# Antibody Fv design against a phage tail assembly chaperone

The target was a tail assembly chaperone from unclassified Caudoviricetes.

Target sequence: MTSIPAAARKPQDRKPSAKDDVVGPADVTVEWNGHEYTVAGDAFDDLEFLDAIVEAEETESEVAAFRAAKALLGAEIWDAYRTNERDPKTGRVKASGFMELFAHVMEAAQRKNS

Starting Fv, numbered sequentially along each chain: VH: QVQLVQSGAEVKKPGSSVKVSCKASGGSISRLRISWVRQAPGQGLEWMGWILPINGTTNYAQKFQGRVIITADESSNTAYMELNSLKSEDTAVYYCAKYRRRTLLQRLRGGGSPLDIWGQGTMVTVSS VL: DIVLTQTPLSLPVSLGDQASISCRSSQSLVNLFGDNRLHWYLQKPGQSPKLLIYKASDRYSGVPDRFSGSGSGTDFTLKISRVEAEDLGVYFCSQLDENFRATFGAGTKLELK

Structure prediction before any mutation:
């Protein structure tokens, strides 16, 4: 007989929060073109992302903007996007759509911080 | 709104140099990218180069590489274009113009960066 | 280098006419963000160029809605639905590359018949 009182097992303030033990912004999740993408909150404090953002703002470089997008979205989203957005006829994946996804993430992050 | 006011007309002899000024008002030149474009009488527009004063970088059209020097002075809020070794075919109106500045997010949402504000032009005549 | 070819070079009109000007690029003008880097300017007699249309189709502030731009990639069109006297002058298309290097079309002179 297993008697586990649900109320007696109410989580403490130390509920599994290993990812929350460090102060940082919340994850950002967006839906884009029929797919859901999640960017880790600590990606916004990444040195490579911040370096690329500064260059893109100061110089208006398209290359720096792309570097910022790749750094922020990360390898998992890169792979998912390339799978989700591959044109079945040509086998190509549009970079402009990746930049649009990046814009949606940036806008979503901006709304959370207002 | 930013305004660009250029120095007055100049008459030069072949072989000499000219330095045209472009003073910004209504905003700091360090927040701009400034382009120089010339127009010979009865002809079209010819891009010469730009300067980005925030980091001092320049970019010149190949035709003018080695003859043109574009500079900026933040203390006077003024950009300059110097053209050396003048020839009669350098007779033209010289314009400064600024690019429309956009944040990264504005550019991602379809913002463009055309040459949006032009100076009034400076006539440079090269004759003996 | 990108070459912009404008046609016609001269366009005689009567006031109230519709006018159409073409600009063809030697290369696609679509940038990383999916925007067309094609812009239109009007230079009235004795004046500096003024921006009319940017990104192929977006009207600049203060530009009347009788001006419209269209096209994508390599072929672009500027239309004036009803020409007014203040619209006379030379129209230039222009492109900016990813390094902000500019080129201009040769111009189209819009003038009265």
């Amino acid at each position: 007989m297993t008697s586990i009182p649900a109320a007696a097992r109410k989580p403490q303030d130390r509920k599994p929060s290993a990812k929350d033990d460090v102060v940082g912004p919340a994850d950002v999740t967006v839906e884009w073109n029929g797919h859901e993408y999640t960017v880790a909150g600590d990606a916004f404090d990444d040195l490579e992302f911040l370096d690329a953002i500064v260059e893109a703002e100061e110089t208006e470089s398209e290359v720096a903007a792309f570097r910022a997008a790749k750094a922020l979205l990360g390898a998992e989203i890169w792979d998912a996007y390339r799978t989700n957005e591959r044109d079945p006829k040509t086998g190509r994946v549009k970079a402009s759509g990746f930049m649009e996804l990046f814009a949606h993430v940036m806008e979503a992050a901006q709304r959370k911080n207002s | 709104q930013v305004q660009l006011v250029q120095s007055g007309a100049e008459v030069k002899k072949p072989g000499s140099s000219v330095k045209v000024s472009c003073k910004a008002s209504g905003g700091s030149i360090s927040r701009l990218r400034i382009s120089w474009v010339r127009q010979a009488p009865g002809q079209g527009l010819e891009w010469m180069g730009w300067i980005l004063p925030i980091n001092g970088t320049t970019n010149y059209a190949q035709k003018f590489q080695g003859r043109v020097i574009i500079t900026a002075d933040e203390s006077s809020n003024t950009a300059y274009m110097e053209l050396n070794s003048l020839k009669s075919e350098d007779t033209a109106v010289y314009y400064c113009a600024k690019y429309r500045r956009r944040t990264l997010l504005q550019r991602l949402r379809g913002g463009g960066s055309p040459l949006d504000i032009w100076g009034q032009g400076t006539m440079v005549t090269v004759s003996s | 280098d990108i070459v912009l070819t404008q046609t016609p070079l001269s366009l005689p009109v009567s006031l109230g006419d519709q006018a159409s000007i073409s600009c063809r690029s030697s290369q696609s003008l679509v940038n990383l963000f999916g925007d067309n880097r094609l812009h239109w300017y009007l230079q009235k007699p004795g004046q500096s160029p003024k921006l009319l249309i940017y990104k192929a189709s977006d009207r600049y502030s203060g530009v009347p809605d009788r001006f419209s731009g269209s096209g994508s990639g390599t072929d672009f069109t500027l239309k004036i639905s009803r020409v007014e006297a203040e619209d006379l002058g030379v129209y230039f298309c222009s492109q900016l590359d990813e390094n902000f290097r500019a080129t201009f079309g040769a111009g189209t002179k819009l003038e009265l018949k």

All structures and binding outcomes were computed, and none came from measurement.

## Trial 1

The heavy-chain mutations were L to A at position 52, Y to I at 99 and R to H at 102. L52 had rested on target T59, Y99 had no stable contact, and the R102 backbone had hydrogen-bonded to target E60. Predicted binding was reduced, so the starting design remained the parent. H102 kept the backbone bond, but A52 lost T59 and heavy-chain R107 lost its salt bridge to E60. Either loss may have contributed.

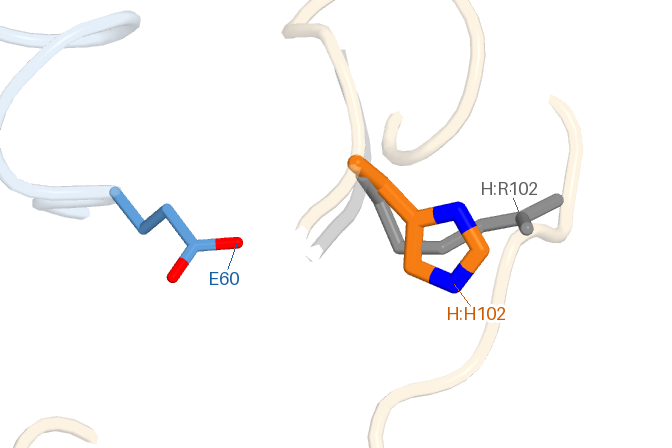
Heavy-chain R to H at position 102 beside target E60, with the old side chain gray, the new one orange and the target blue. Only one of the repeated predictions is pictured each time, with dashes for its possible hydrogen bonds; the discussion ignores those that don't recur across predictions.

## Trial 2

Heavy-chain T to S at position 103 changed a residue that only grazed target E57. Predicted binding was essentially unchanged, and the parent stayed. Serine grazed E57 too, suggesting that the threonine methyl group mattered little.

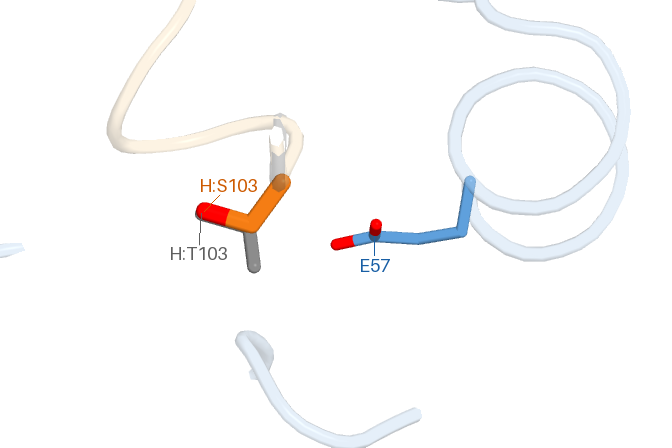
Heavy-chain T to S at position 103, with target E57.

## Trial 3

The heavy chain received R to I at position 102, R to K at 107 and S to R at 113. All had engaged target E60: R102 through its backbone, R107 by a salt bridge and S113 by a hydrogen bond. R107 had also bonded to the target A56 backbone. Predicted affinity fell sharply, and the variant was dropped. It could not be placed reliably on the target, perhaps because the bonding network around E60 was disrupted.

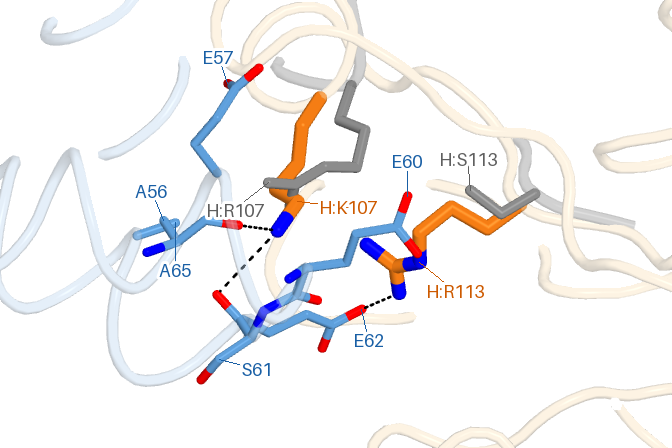
Heavy-chain R to K at position 107 and S to R at 113, near target A56, E57 and E60.

## Trial 4

Heavy-chain L to M at position 104 accompanied light-chain L to S at 32 and F to M at 33. Together, the old side chains had covered target E62, A65, F66, M99 and F102. The predicted loss was large, and the parent was kept. No dependable binding geometry emerged. Poorer coverage of this mostly hydrophobic surface was a plausible cause.

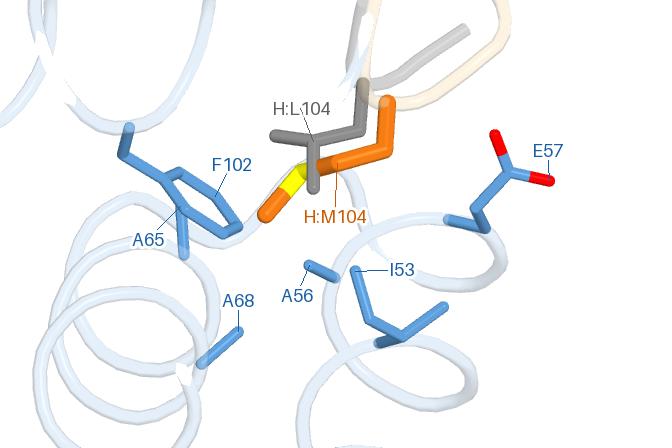
Heavy-chain L to M at position 104, near target I53, E57, A65 and F102.

## Trial 5

Heavy-chain L to V at position 52 and T to V at 103 altered residues that had leaned on target T59 and brushed target E57, respectively. The pair was predicted to weaken binding and was discarded. The modelled complex was too uncertain to show why.

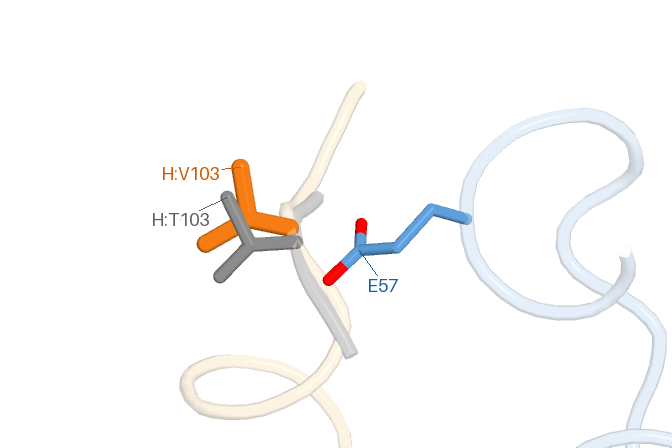
Heavy-chain T to V at position 103, with target E57.

## Trial 6

This trial combined heavy-chain N to L at position 55, Y to I at 99 and L to M at 105. N55 had skimmed target T59, Y99 had no lasting contact, and L105 had lain against target E107. Predicted binding improved, making this the new parent. M105 reached target M106 as well as E107, L55 lightly touched target E58 and T59, and I99 remained unengaged. The longer, flexible methionine may have fitted the helix better, although its effect was not isolated.

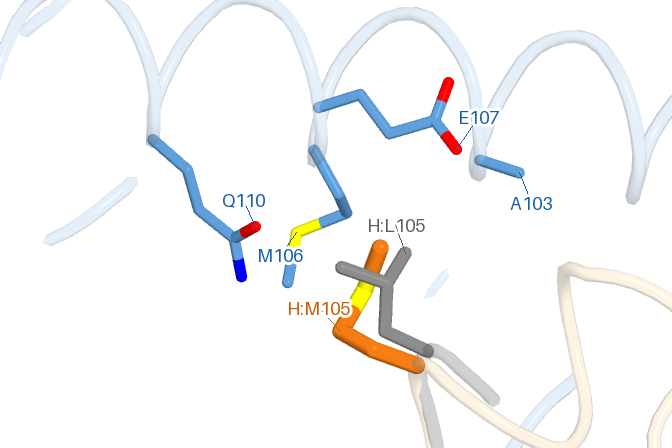
Heavy-chain L to M at position 105, near target A103, M106 and E107.

## Trial 7

Heavy-chain R to K at position 31 replaced a residue in marginal contact with target E58. Predicted affinity rose, and the mutation was carried forward. K31 had no stable contact itself, but heavy-chain R33 gained a salt bridge to target E60, and heavy-chain R101 regained contacts with E60 and the E58 backbone. The benefit was probably indirect, with the smaller lysine letting these arginines settle against the acidic surface.

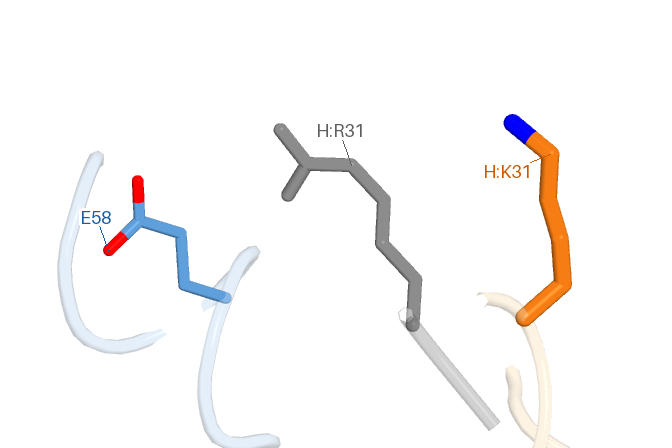
Heavy-chain R to K at position 31, with target E58.

## Trial 8

Heavy-chain R to H at position 102 was paired with G to A at 111. R102 had bonded to target E60 through its backbone, while G111 had no persistent contact. The result was a predicted gain, and both mutations entered the parent. Their contacts stayed the same, leaving the gain unexplained. A backbone bond can survive a side-chain swap, and alanine may have stiffened the loop.

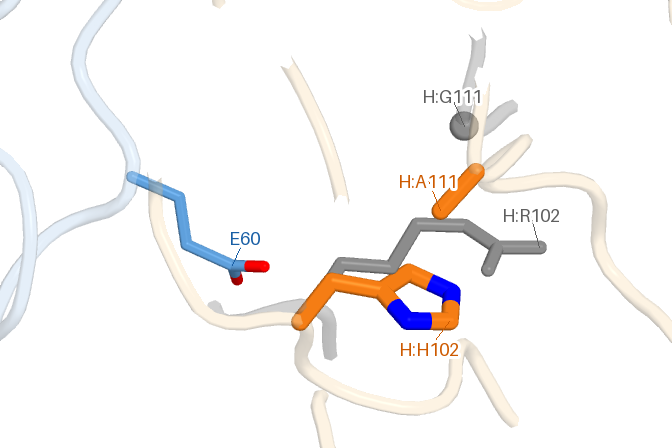
Heavy-chain R to H at position 102 and G to A at 111, with target E60.

## Trial 9

Heavy-chain L to A at position 52 was tried alone. In this parent, L52 only brushed target E58 and T59. The mutation was expected to reduce affinity and was not kept. A52 lost that touch, and light-chain L32 came away from target M99. Leucine's bulk may have supported the surrounding loops, consistent with trials 1 and 5.

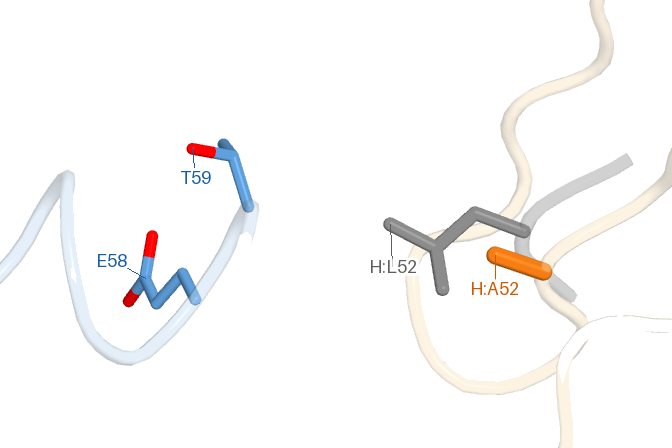
Heavy-chain L to A at position 52, with target E58 and T59.

## Trial 10

Heavy-chain G to D at position 56 and light-chain N to D at 99 changed residues with no regular target contact. Predicted affinity fell, and the parent stood. Neither aspartate engaged the target, and light-chain E98 lost its packing against target E62. Added negative charge probably suited this glutamate-rich site poorly.

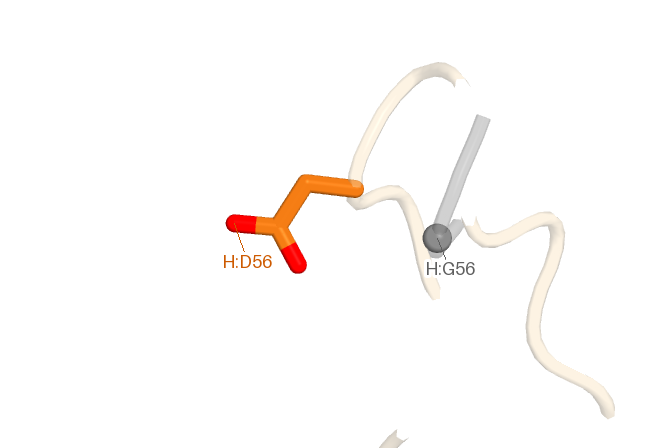
Heavy-chain G to D at position 56, with no target residue near enough to draw.

## Trial 11

Heavy-chain L to A at position 52 and G to D at 56 were joined by light-chain E to V at 98. L52 had grazed target E58 and T59, G56 had no stable contact, and E98 had rested against target E62. Predicted binding was greatly reduced, so none was retained. V98 scarcely reached E62, and heavy-chain L108 and light-chain L32 both lost target M99. Loosened hydrophobic packing may have added to the cost of shortening L52.

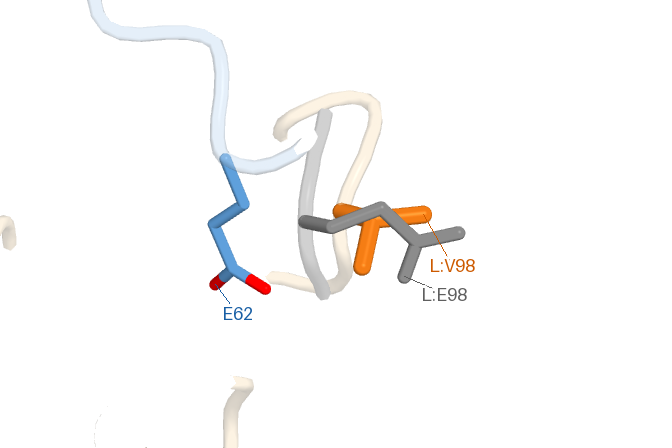
Light-chain E to V at position 98, with target E62.

## Trial 12

The heavy chain took L to T at position 55, M to F at 105 and R to S at 109. L55 had contacted target E58, M105 had spanned target M106 and E107, and R109 had formed a salt bridge with E107. A large predicted loss left the parent in place. T55 and S109 had no lasting contacts, and F105 kept only E107. Removing the charge pair and fitting a rigid ring against the helix could both have hurt.

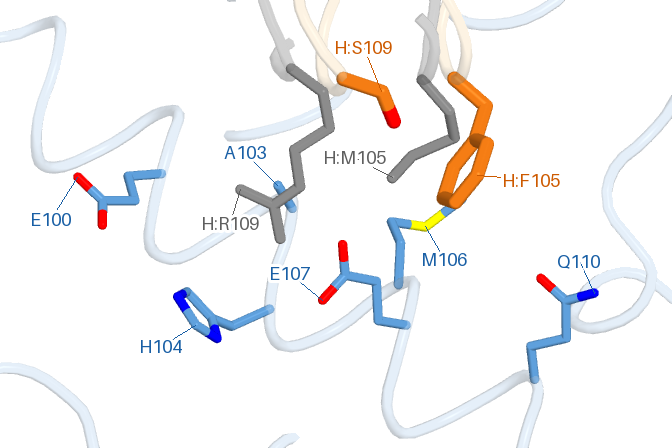
Heavy-chain M to F at position 105 and R to S at 109, near target A103, M106 and E107.

## Trial 13

Heavy-chain T to S at position 103 was repeated on the current parent, where T103 still skimmed target E57. Predicted affinity held about level, and threonine stayed. Serine made the same light contact, again suggesting that either small hydroxyl side chain fitted.

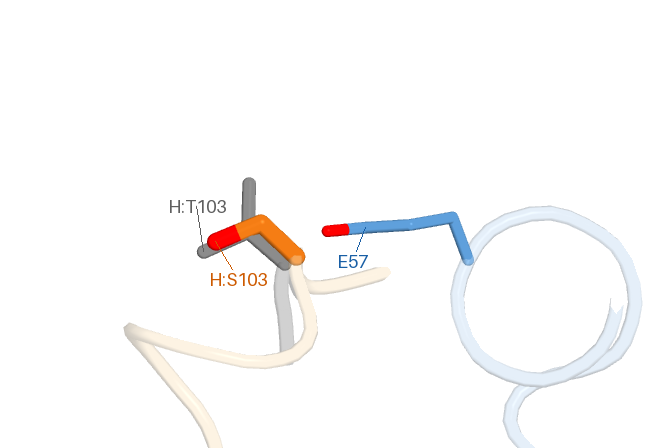
Heavy-chain T to S at position 103, beside target E57.

## Trial 14

Heavy-chain G to D at position 56 came with light-chain E to V at 98. Of the old residues, only E98 had steadily touched the target, at E62. The pair was predicted to weaken binding substantially and was set aside. V98 still met E62, but heavy-chain R33 lost its salt bridge to target E60, and light-chain L32 lost target M99. The damage appeared indirect, and neither mutation was tested alone.

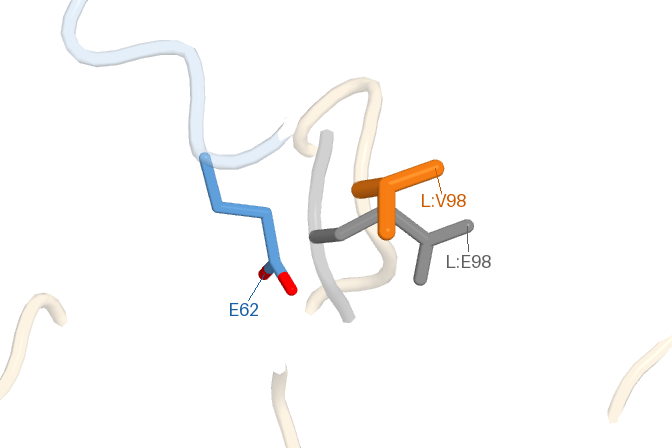
Light-chain E to V at position 98, beside target E62.

## Trial 15

Light-chain A to G at position 56 and S to T at 57 altered CDR-L2 residues with no sustained target contact. Predicted binding was about the same, and the parent was retained. The new residues also stayed clear of the target, which probably explained the tolerance.

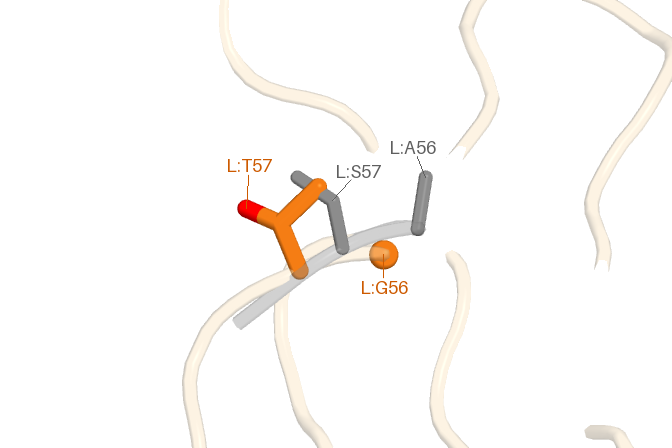
Light-chain A to G at position 56 and S to T at 57, with no target residue in drawing range.

## Trial 16

Heavy-chain R to S at position 101 replaced an arginine that had hydrogen-bonded to the backbone of target E57 and E58 and formed a salt bridge with target E60. Predicted affinity fell steeply, and arginine was kept. S101 only grazed E60, and the heavy-chain R33 salt bridge disappeared too. Serine apparently lacked the reach and charge to hold this region together.

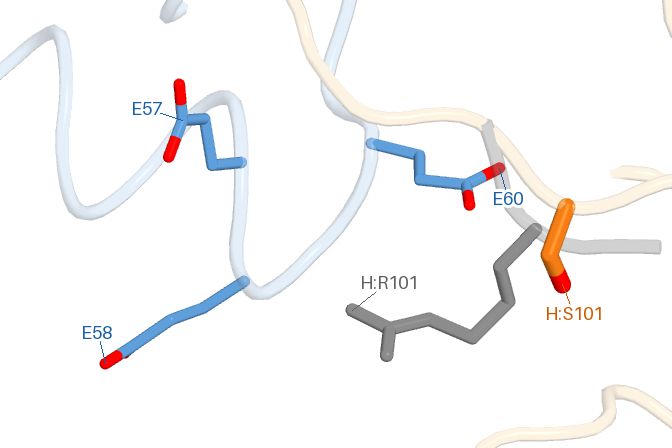
Heavy-chain R to S at position 101, with target E57, E58 and E60.

## Final design

The best design came from trial 8, with a large predicted gain over the start. Its mutations were all in the heavy chain: R to K at position 31, N to L at 55, Y to I at 99, R to H at 102, L to M at 105 and G to A at 111. Confidence in its modelled interface was moderate.

Final sequence: VH: QVQLVQSGAEVKKPGSSVKVSCKASGGSISKLRISWVRQAPGQGLEWMGWILPILGTTNYAQKFQGRVIITADESSNTAYMELNSLKSEDTAVYYCAKIRRHTLMQRLRGAGSPLDIWGQGTMVTVSS VL: DIVLTQTPLSLPVSLGDQASISCRSSQSLVNLFGDNRLHWYLQKPGQSPKLLIYKASDRYSGVPDRFSGSGSGTDFTLKISRVEAEDLGVYFCSQLDENFRATFGAGTKLELK

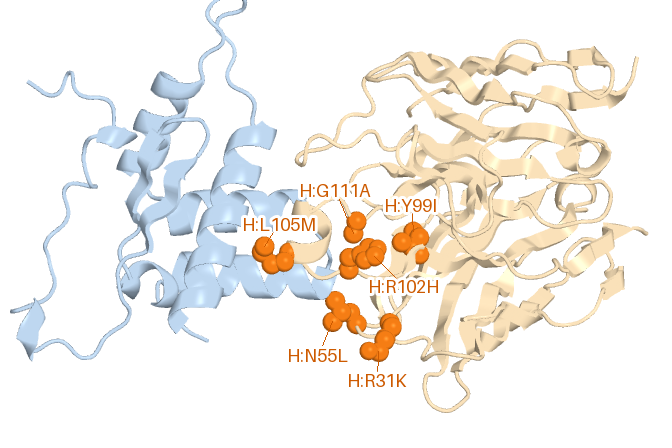
The final complex, with the target pale blue, the binder pale orange and side chains that differ from the start as orange spheres.

## What the predictions favored

The predictions favored arginines facing the target's glutamates. Heavy-chain R33, R101 and R107 gathered around target E60 and the nearby backbone, with the clearest evidence for R101, while heavy-chain R109 paired with target E107.

They also favored sizeable hydrophobic side chains on the target helices. Heavy-chain L104, M105 and L108 and light-chain L32 and F33 covered target I53, A65, F66, M99, F102, A103 and M106. Light-chain E98 and F100 added packing against target E62 and E60, respectively.

Serine at heavy-chain 103 and small changes at light-chain 56 and 57 were tolerated. The predictions argued against shortening heavy-chain R101 or L52. On the evidence of combined mutations only, they also disfavored adding aspartates near this acidic site, replacing light-chain E98 with valine, and disturbing heavy-chain R107, R109 or the hydrophobic cluster.